# Mutating a nanobody against a Marinobacter antitoxin-like protein

The surface this nanobody covers is mostly helical, with adjoining loops, and mixes nonpolar side chains with polar and charged ones. It belongs to an antitoxin Xre/MbcA/ParS-like toxin-binding domain-containing protein from Marinobacter, possibly shown here as a single domain. All structures and binding effects below are computed predictions, not experimental measurements.

Target: MTLAAATQNRTNDRTLLAKALFNAADAMGVAKADVSKIVGRDRTGITRDGIDPQSKSGELALMFVRVYRGLYALVGGDRDNMRHWLTTDNEYFGQAPLQTMKTCEGLVRVVMYLDAIRGKV

Starting nanobody: QVQLQESGGGLVQAGGSLRLSCAASGSISSFVALGWYRQAPGKQRELLASIILGRRINYADSVKDRFTISRDNAKNTVYLQINSLKPEDTAVYYCNSERVGPGGDVEDYWGQGTQVTVSS

Backbone model:
């Protein structure tokens, strides 16, 4: 594989992750400012450069997409149902899940919470 | 530790209605799943209705036009309205709830059940 081909493959991966991130955010009704806070990158930089899946921001973006997939599995593709759960105070987290997701530890806790209840529906 | 207590069962004529209640000993607002099951003698326990993450409501096909699940978070109570009752609806009706416990495991709670008997 040439250097130019390897560079193009990384560019495609960055672009695909950025698209997946914004699609997940839109499907859940999560504002772009909140997405930026959760993944630690500003929207303009993500749009221009994508997100390297092997970076720390890429790991956070992949976990954000896992939240979306977990919610989709539990309540379906209904944007209002997903948004409602994310923005409603939850005693397990001591606050809304969306606020909890704004730290790395909190995002992991929300992913694990949704994974734990998978299979009951 | 959460306790569930069903009420509202009894003897009713075919075509009648009952409202079953399930009182919880603690808050139900953050439960991940709330549901109603029934079990007739000699049959498997059957899921009738559920509320998932407080928003997604599912019904078994056999009851979806006659039964309605709801809840009142202020009263920590889940309801099942059961209409147009038939003799085949005769069963013990159970309330079930699930939450993620402090250790991260799913905790599963059941009531003791309330008998519904439908006479023809």
């Amino acid at each position: 594989m040439t250097l130019a081909a390897a560079t193009q493959n990384r560019t495609n991966d960055r672009t695909l992750l950025a698209k997946a991130l914004f699609n997940a955010a839109d499907a859940m009704g999560v504002a772009k400012a909140d997405v930026s806070k959760i993944v630690g990158r500003d929207r303009t930089g993500i749009t221009r450069d994508g997100i390297d899946p092997q970076s720390k921001s890429g790991e956070l973006a992949l976990m954000f997409v896992r939240v979306y997939r977990g919610l989709y599995a539990l309540v379906g593709g209904d944007r209002d149902n997903m948004r409602h759960w994310l923005t409603t105070d939850n005693e397990y987290f001591g606050q809304a899940p969306l606020q909890t997701m704004k730290t790395c530890e909190g995002l992991v806790r929300v992913v694990m919470y949704l994974d734990a209840i998978r299979g009951k529906v | 530790q959460v306790q569930l207590q069903e009420s509202g069962g009894g003897l009713v004529q075919a075509g009648g209605s009952l409202r079953l209640s399930c009182a919880a000993s603690g808050s139900i607002s953050s439960f991940v799943a709330l549901g109603w099951y029934r079990q007739a003698p000699g049959k498997q326990r059957e899921l009738l209705a559920s509320i998932i993450l407080g928003r997604r409501i599912n019904y078994a096909d056999s009851v979806k036009d006659r039964f309605t699940i709801s809840r009142d978070n202020a009263k920590n109570t889940v309801y099942l309205q059961i209409n147009s009752l038939k003799p085949e609806d005769t069963a013990v009706y159970y309330c079930n709830s699930e939450r993620v416990g402090p250790g991260g495991d799913v905790e599963d709670y059941w009531g003791q059940g309330t008998q519904v008997t439908v006479s023809s």

Numbering is sequential along each chain rather than by an antibody scheme. The binder's CDR1 loop meets target N90, E91, Y113 and I117. CDR2 covers target L74, V75, N81, H84, W85 and V121, while CDR3 reaches target Y92, Y113, A116, I117 and K120.

Each design mutates the reference, meaning the best binder so far, and is compared with it.

## Design 1: R55K

Problem: Can lysine replace arginine at this CDR2 position?

Solution: By the model, R55K is far less likely to bind and is dropped. Binder R55 hydrogen-bonds to target N81 and rests against N81 and H84. Lysine keeps the positive charge, but the mutant cannot be placed reliably, leaving no contacts to interpret.

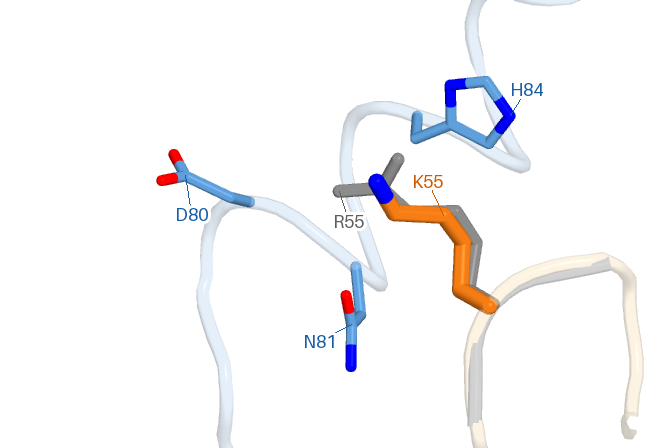
R55K near target D80, N81 and H84, with the old side chain gray, the new one orange and target residues blue. Each close-up shows one of several predicted models, with close polar atoms joined by dashes; the discussion ignores those that don't recur across predictions.

## Design 2: E98G

Problem: What happens when CDR3 loses an acidic side chain?

Solution: E98G is more likely to bind, by the model, and becomes the reference. Binder E98 only grazes target K120, and glycine makes no lasting contact. Binder S30 also loses its hydrogen bond to the target E91 backbone. The contacts do not explain the gain, though glycine may let the loop settle differently.

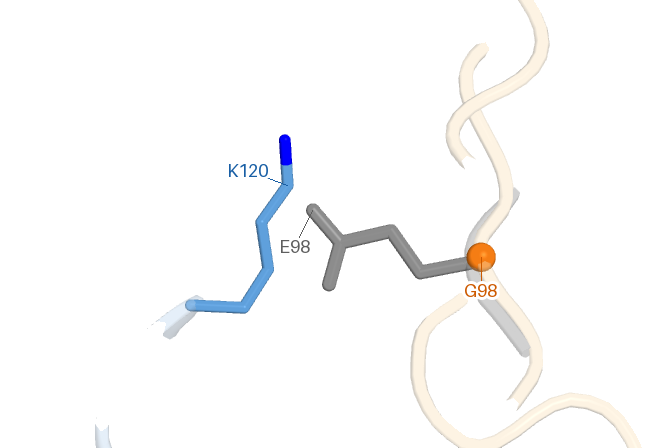
E98G near target K120.

## Design 3: R56L

Problem: Does leucine suit this CDR2 position?

Solution: The model finds R56L less likely to bind, so arginine stays. Both side chains lie against target V75, so the contacts offer no explanation. At a nonpolar neighbour, a greasier residue is not automatically better.

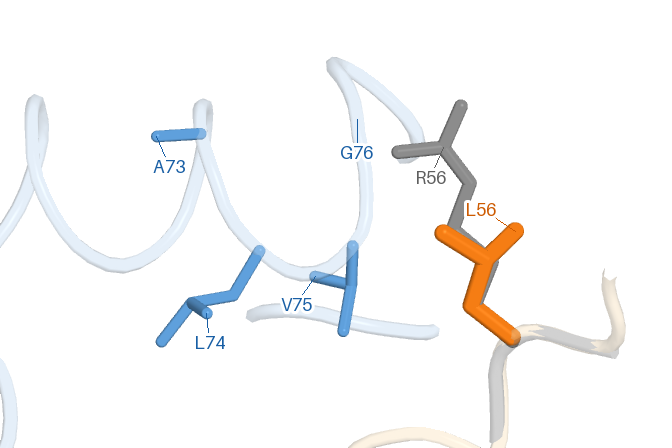
R56L near target A73, L74, V75 and G76.

## Design 4: R55K

Problem: How does this CDR2 lysine fare alongside E98G?

Solution: R55K is again much less likely to bind, by the model, and is discarded. This time lysine can be placed, touching target V75, N81 and H84 but lacking arginine's hydrogen bond to N81. Positive charge alone appears insufficient.

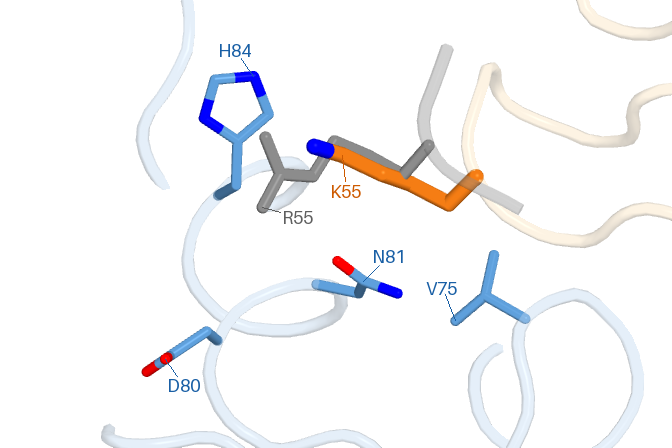
R55K near target V75, D80, N81 and H84.

## Design 5: V106A

Problem: What does trimming a CDR3 valine do?

Solution: V106A is less likely to bind in the model and is not kept. Valine touches target A116 and K120, whereas alanine reaches only K120. Binder R56 regains a hydrogen bond to the target L74 backbone, present at the start, but the lost nonpolar coverage probably matters more.

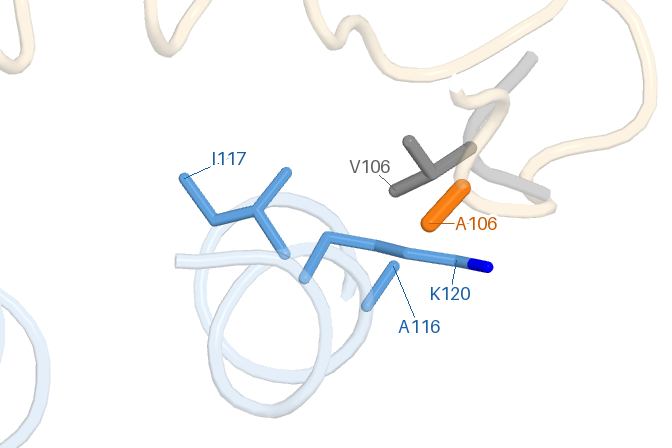
V106A near target A116, I117 and K120.

## Design 6: R55N

Problem: Can a neutral amide serve at this CDR2 position?

Solution: The model makes R55N far less likely to bind, and the reference stands. Like arginine, asparagine hydrogen-bonds to target N81 and touches N81 and H84. The contacts leave the drop unexplained.

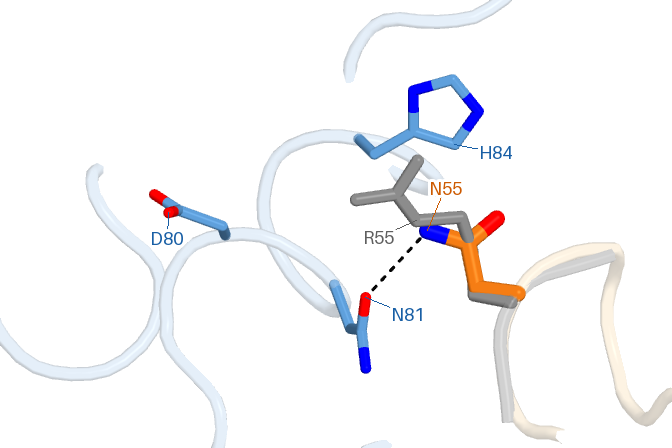
R55N near target D80, N81 and H84.

## Design 7: R55T

Problem: What about a short hydroxyl side chain at the same site?

Solution: R55T is about as likely to bind, by the model, so arginine stays. Threonine touches target N81 and H84 without the hydrogen bond. Elsewhere, binder S30 gains contact with target N90 and a hydrogen bond to the E91 backbone, and binder V106 reaches target I117. These gains may compensate, and neither the charge nor the N81 bond seems essential.

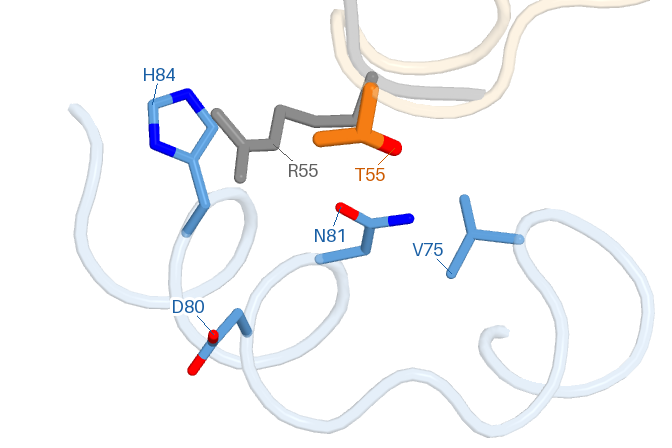
R55T near target V75, D80, N81 and H84.

## Design 8: S29Y

Problem: How does an aromatic ring fare in CDR1?

Solution: By the model, S29Y is less likely to bind and is set aside. Neither serine nor tyrosine holds a contact with the target. Any cost may be indirect, with the bulky ring disturbing the loop.

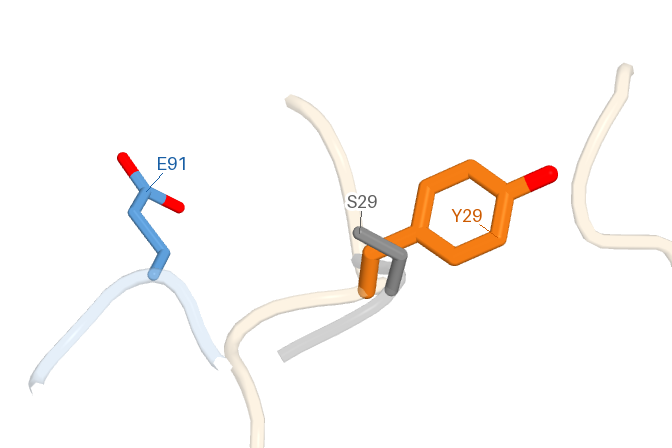
S29Y near target E91.

## Design 9: V32P

Problem: What follows when proline replaces a CDR1 valine?

Solution: V32P is more likely to bind, according to the model, and joins E98G in the reference. Proline keeps valine's contacts with target Y113 and I117. Binder S30 recovers its hydrogen bond to the target E91 backbone, and binder A33 now touches target K120. Proline restricts the backbone and may hold the loop in a favorable shape.

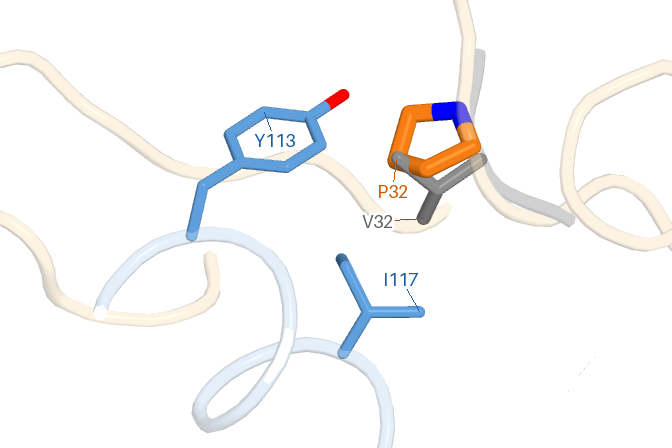
V32P near target Y113 and I117.

## Design 10: L53I

Problem: Are leucine and its isomer interchangeable in CDR2?

Solution: L53I is far less likely to bind, by the model, and leucine is retained. Both touch nonpolar target L74, V75 and W85. Binder S30 stops packing against target E91 and trades its backbone hydrogen bond for another to that residue. Isoleucine branches closer to the backbone, which may spoil the fit despite unchanged partners.

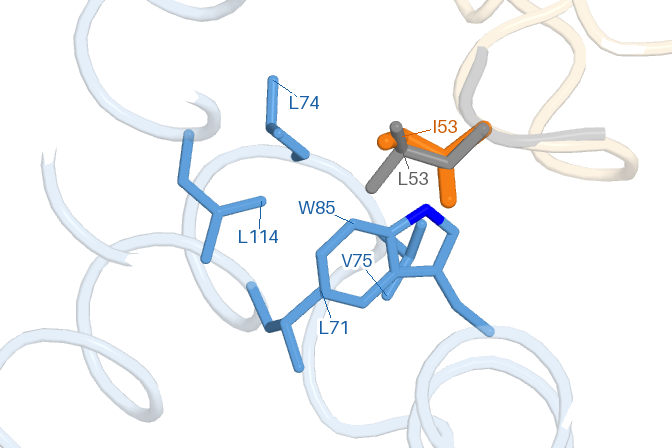
L53I near target L71, L74, V75, W85 and L114.

## Design 11: I52M

Problem: Does a flexible methionine suit the preceding CDR2 position?

Solution: In the model, I52M is less likely to bind and is dropped. Isoleucine rests on target L74, while methionine touches V121 instead. Giving up the nonpolar contact with L74 is a plausible cost.

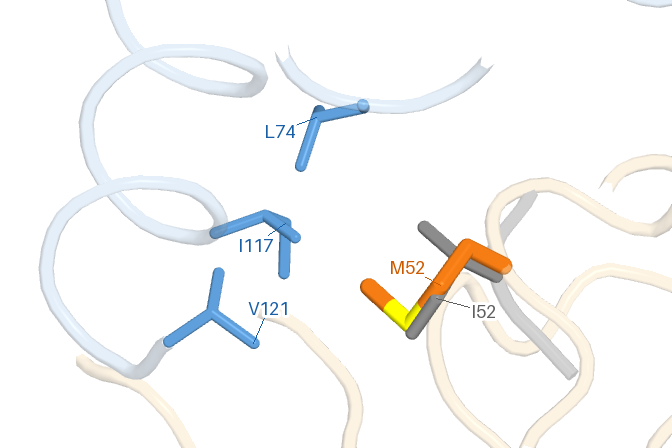
I52M near target L74, I117 and V121.

## Design 12: I52R

Problem: What if that position carries a positive charge?

Solution: I52R is much less likely to bind, the model predicts, so isoleucine stays. Arginine hydrogen-bonds to the target L74 backbone and touches V121, but no longer packs against L74. Binder A33 loses target K120, and binder V100 loses target I117. A long, charged group probably fits poorly among these nonpolar residues.

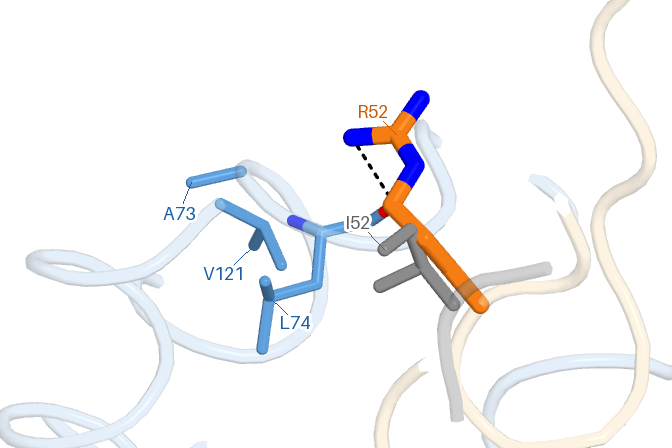
I52R near target A73, L74 and V121.

## Design 13: P32L

Problem: Can leucine stand in for the CDR1 proline?

Solution: The model judges P32L far less likely to bind, and proline remains. Proline sits against target Y113 and I117, but the leucine mutant has no dependable placement, so the cause is unclear.

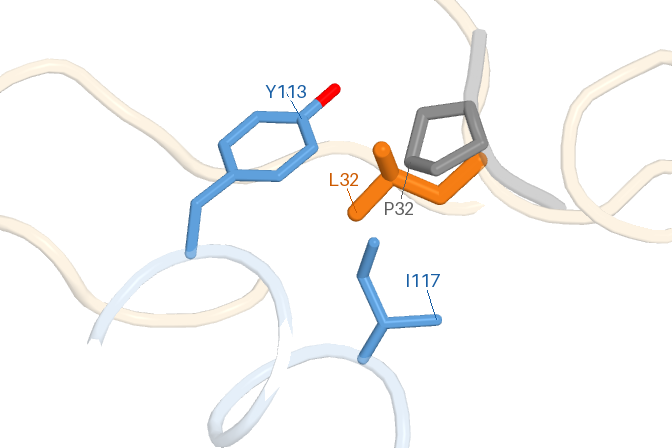
P32L near target Y113 and I117.

## Design 14: P32W

Problem: How does tryptophan fare at the same position?

Solution: By the model, P32W is roughly as likely to bind, leaving the reference unchanged. Tryptophan gives up target Y113, keeps I117 and reaches K120 and V121. Binder A33 loses target K120, binder N96 loses its hydrogen bond to K120, and binder V100 loses target I117. The ring's new contacts may offset these losses, so size alone cannot explain leucine's result.

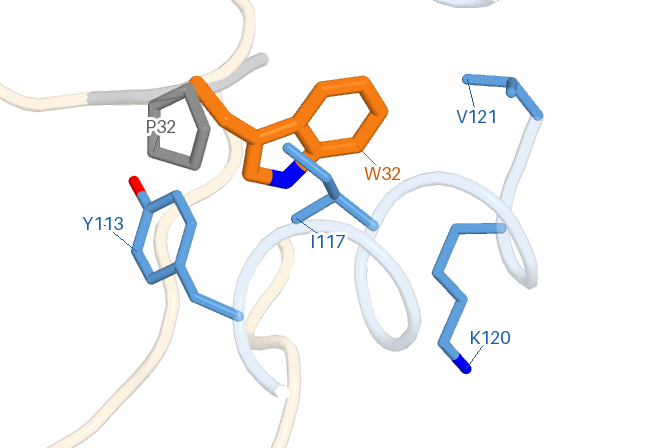
P32W near target Y113, I117, K120 and V121.

## Design 15: D108R

Problem: What does reversing a CDR3 charge do?

Solution: D108R is about equally likely to bind in the model and is not adopted. Aspartate's salt bridge with target K120 gives way to a hydrogen bond from arginine to the K120 backbone. Binder A33 and N96 also lose their links to K120. The salt bridge appears replaceable.

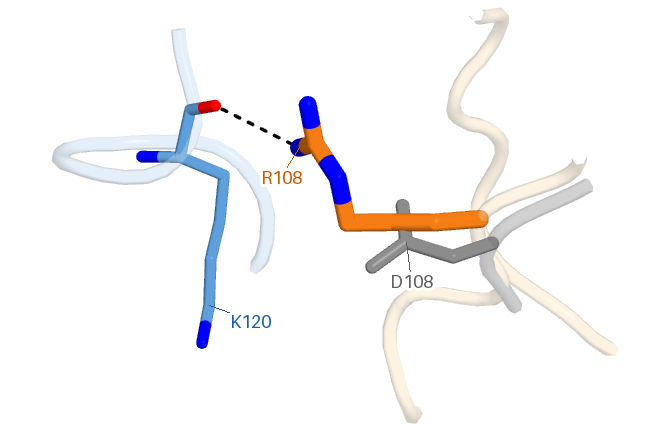
D108R near target K120.

## Design 16: L53G

Problem: What happens without a side chain at this CDR2 position?

Solution: L53G is far less likely to bind, by the model, and is discarded. No reliable arrangement emerges for the complex. Removing leucine presumably leaves the nonpolar patch of target L74, V75 and W85 unfilled.

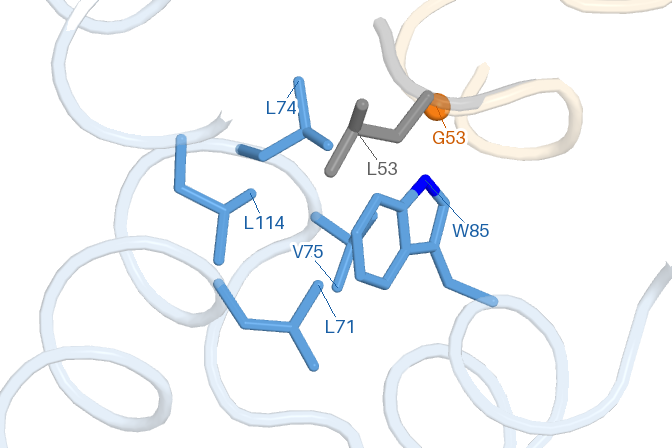
L53G near target L71, L74, V75, W85 and L114.

## Design 17: L53V

Problem: Can a smaller branched residue take leucine's place?

Solution: The model rates L53V much less likely to bind, so leucine stays. Valine still touches target L74, V75 and W85, but is shorter and, like isoleucine, branches near the backbone. Together, the variants suggest that this patch needs leucine's reach and shape.

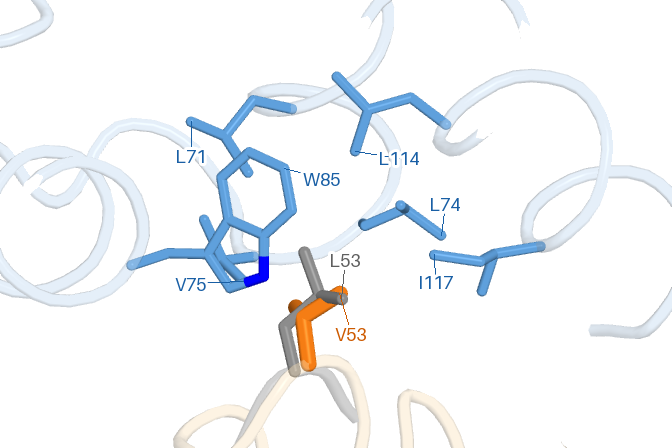
L53V near target L71, L74, V75, W85, L114 and I117.

## Design 18: S27D

Problem: What does an added acid do in CDR1?

Solution: S27D is about as likely to bind as the reference, by the model, and is not kept. Serine only brushes target E91, and aspartate makes no stable contact. Binder S30 loses its hydrogen bond to the E91 backbone at no evident cost.

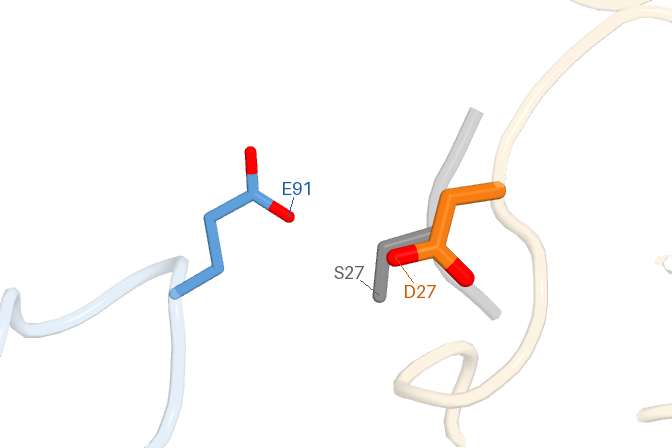
S27D near target E91.

## The resulting binder

The best design overall is design 9, carrying E98G and V32P. By the model, it is far more likely to bind than the starting nanobody, and its interface is predicted with confidence.

Final nanobody: QVQLQESGGGLVQAGGSLRLSCAASGSISSFPALGWYRQAPGKQRELLASIILGRRINYADSVKDRFTISRDNAKNTVYLQINSLKPEDTAVYYCNSGRVGPGGDVEDYWGQGTQVTVSS

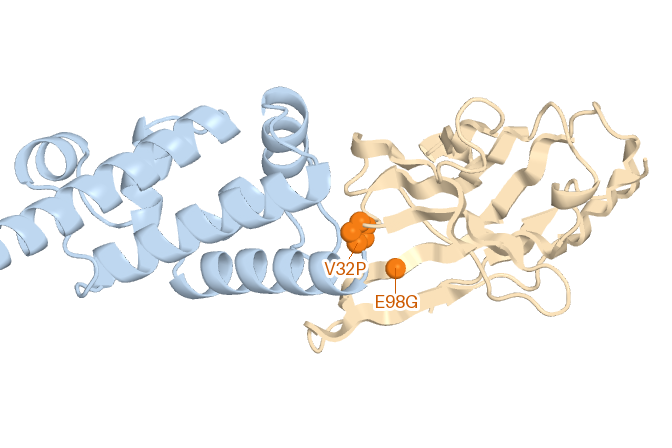
The final complex, with the target pale blue, the binder pale orange and the side chains changed by E98G and V32P as orange spheres.

## What this target wants from a binder

The predictions favor well-fitted nonpolar contacts: binder L53 against target L74, V75 and W85, binder I52 against target L74, and binder V106 against target A116 and K120. They favor proline at binder position 32, facing target Y113 and I117, with tryptophan comparable, and glycine at 98. Binder V100 also covers target Y92, Y113 and I117, but is untested.

Among polar sites, the predictions favor arginine or threonine at binder position 55, beside target N81 and H84, and arginine at 56. Binder position 108 tolerates aspartate or arginine, and 27 serine or aspartate.

They disfavor isoleucine, valine or glycine at binder position 53, methionine or arginine at 52, lysine or asparagine at 55, leucine at 32 or 56, alanine at 106 and tyrosine at 29. Keeping the same contact partners does not guarantee the same predicted binding.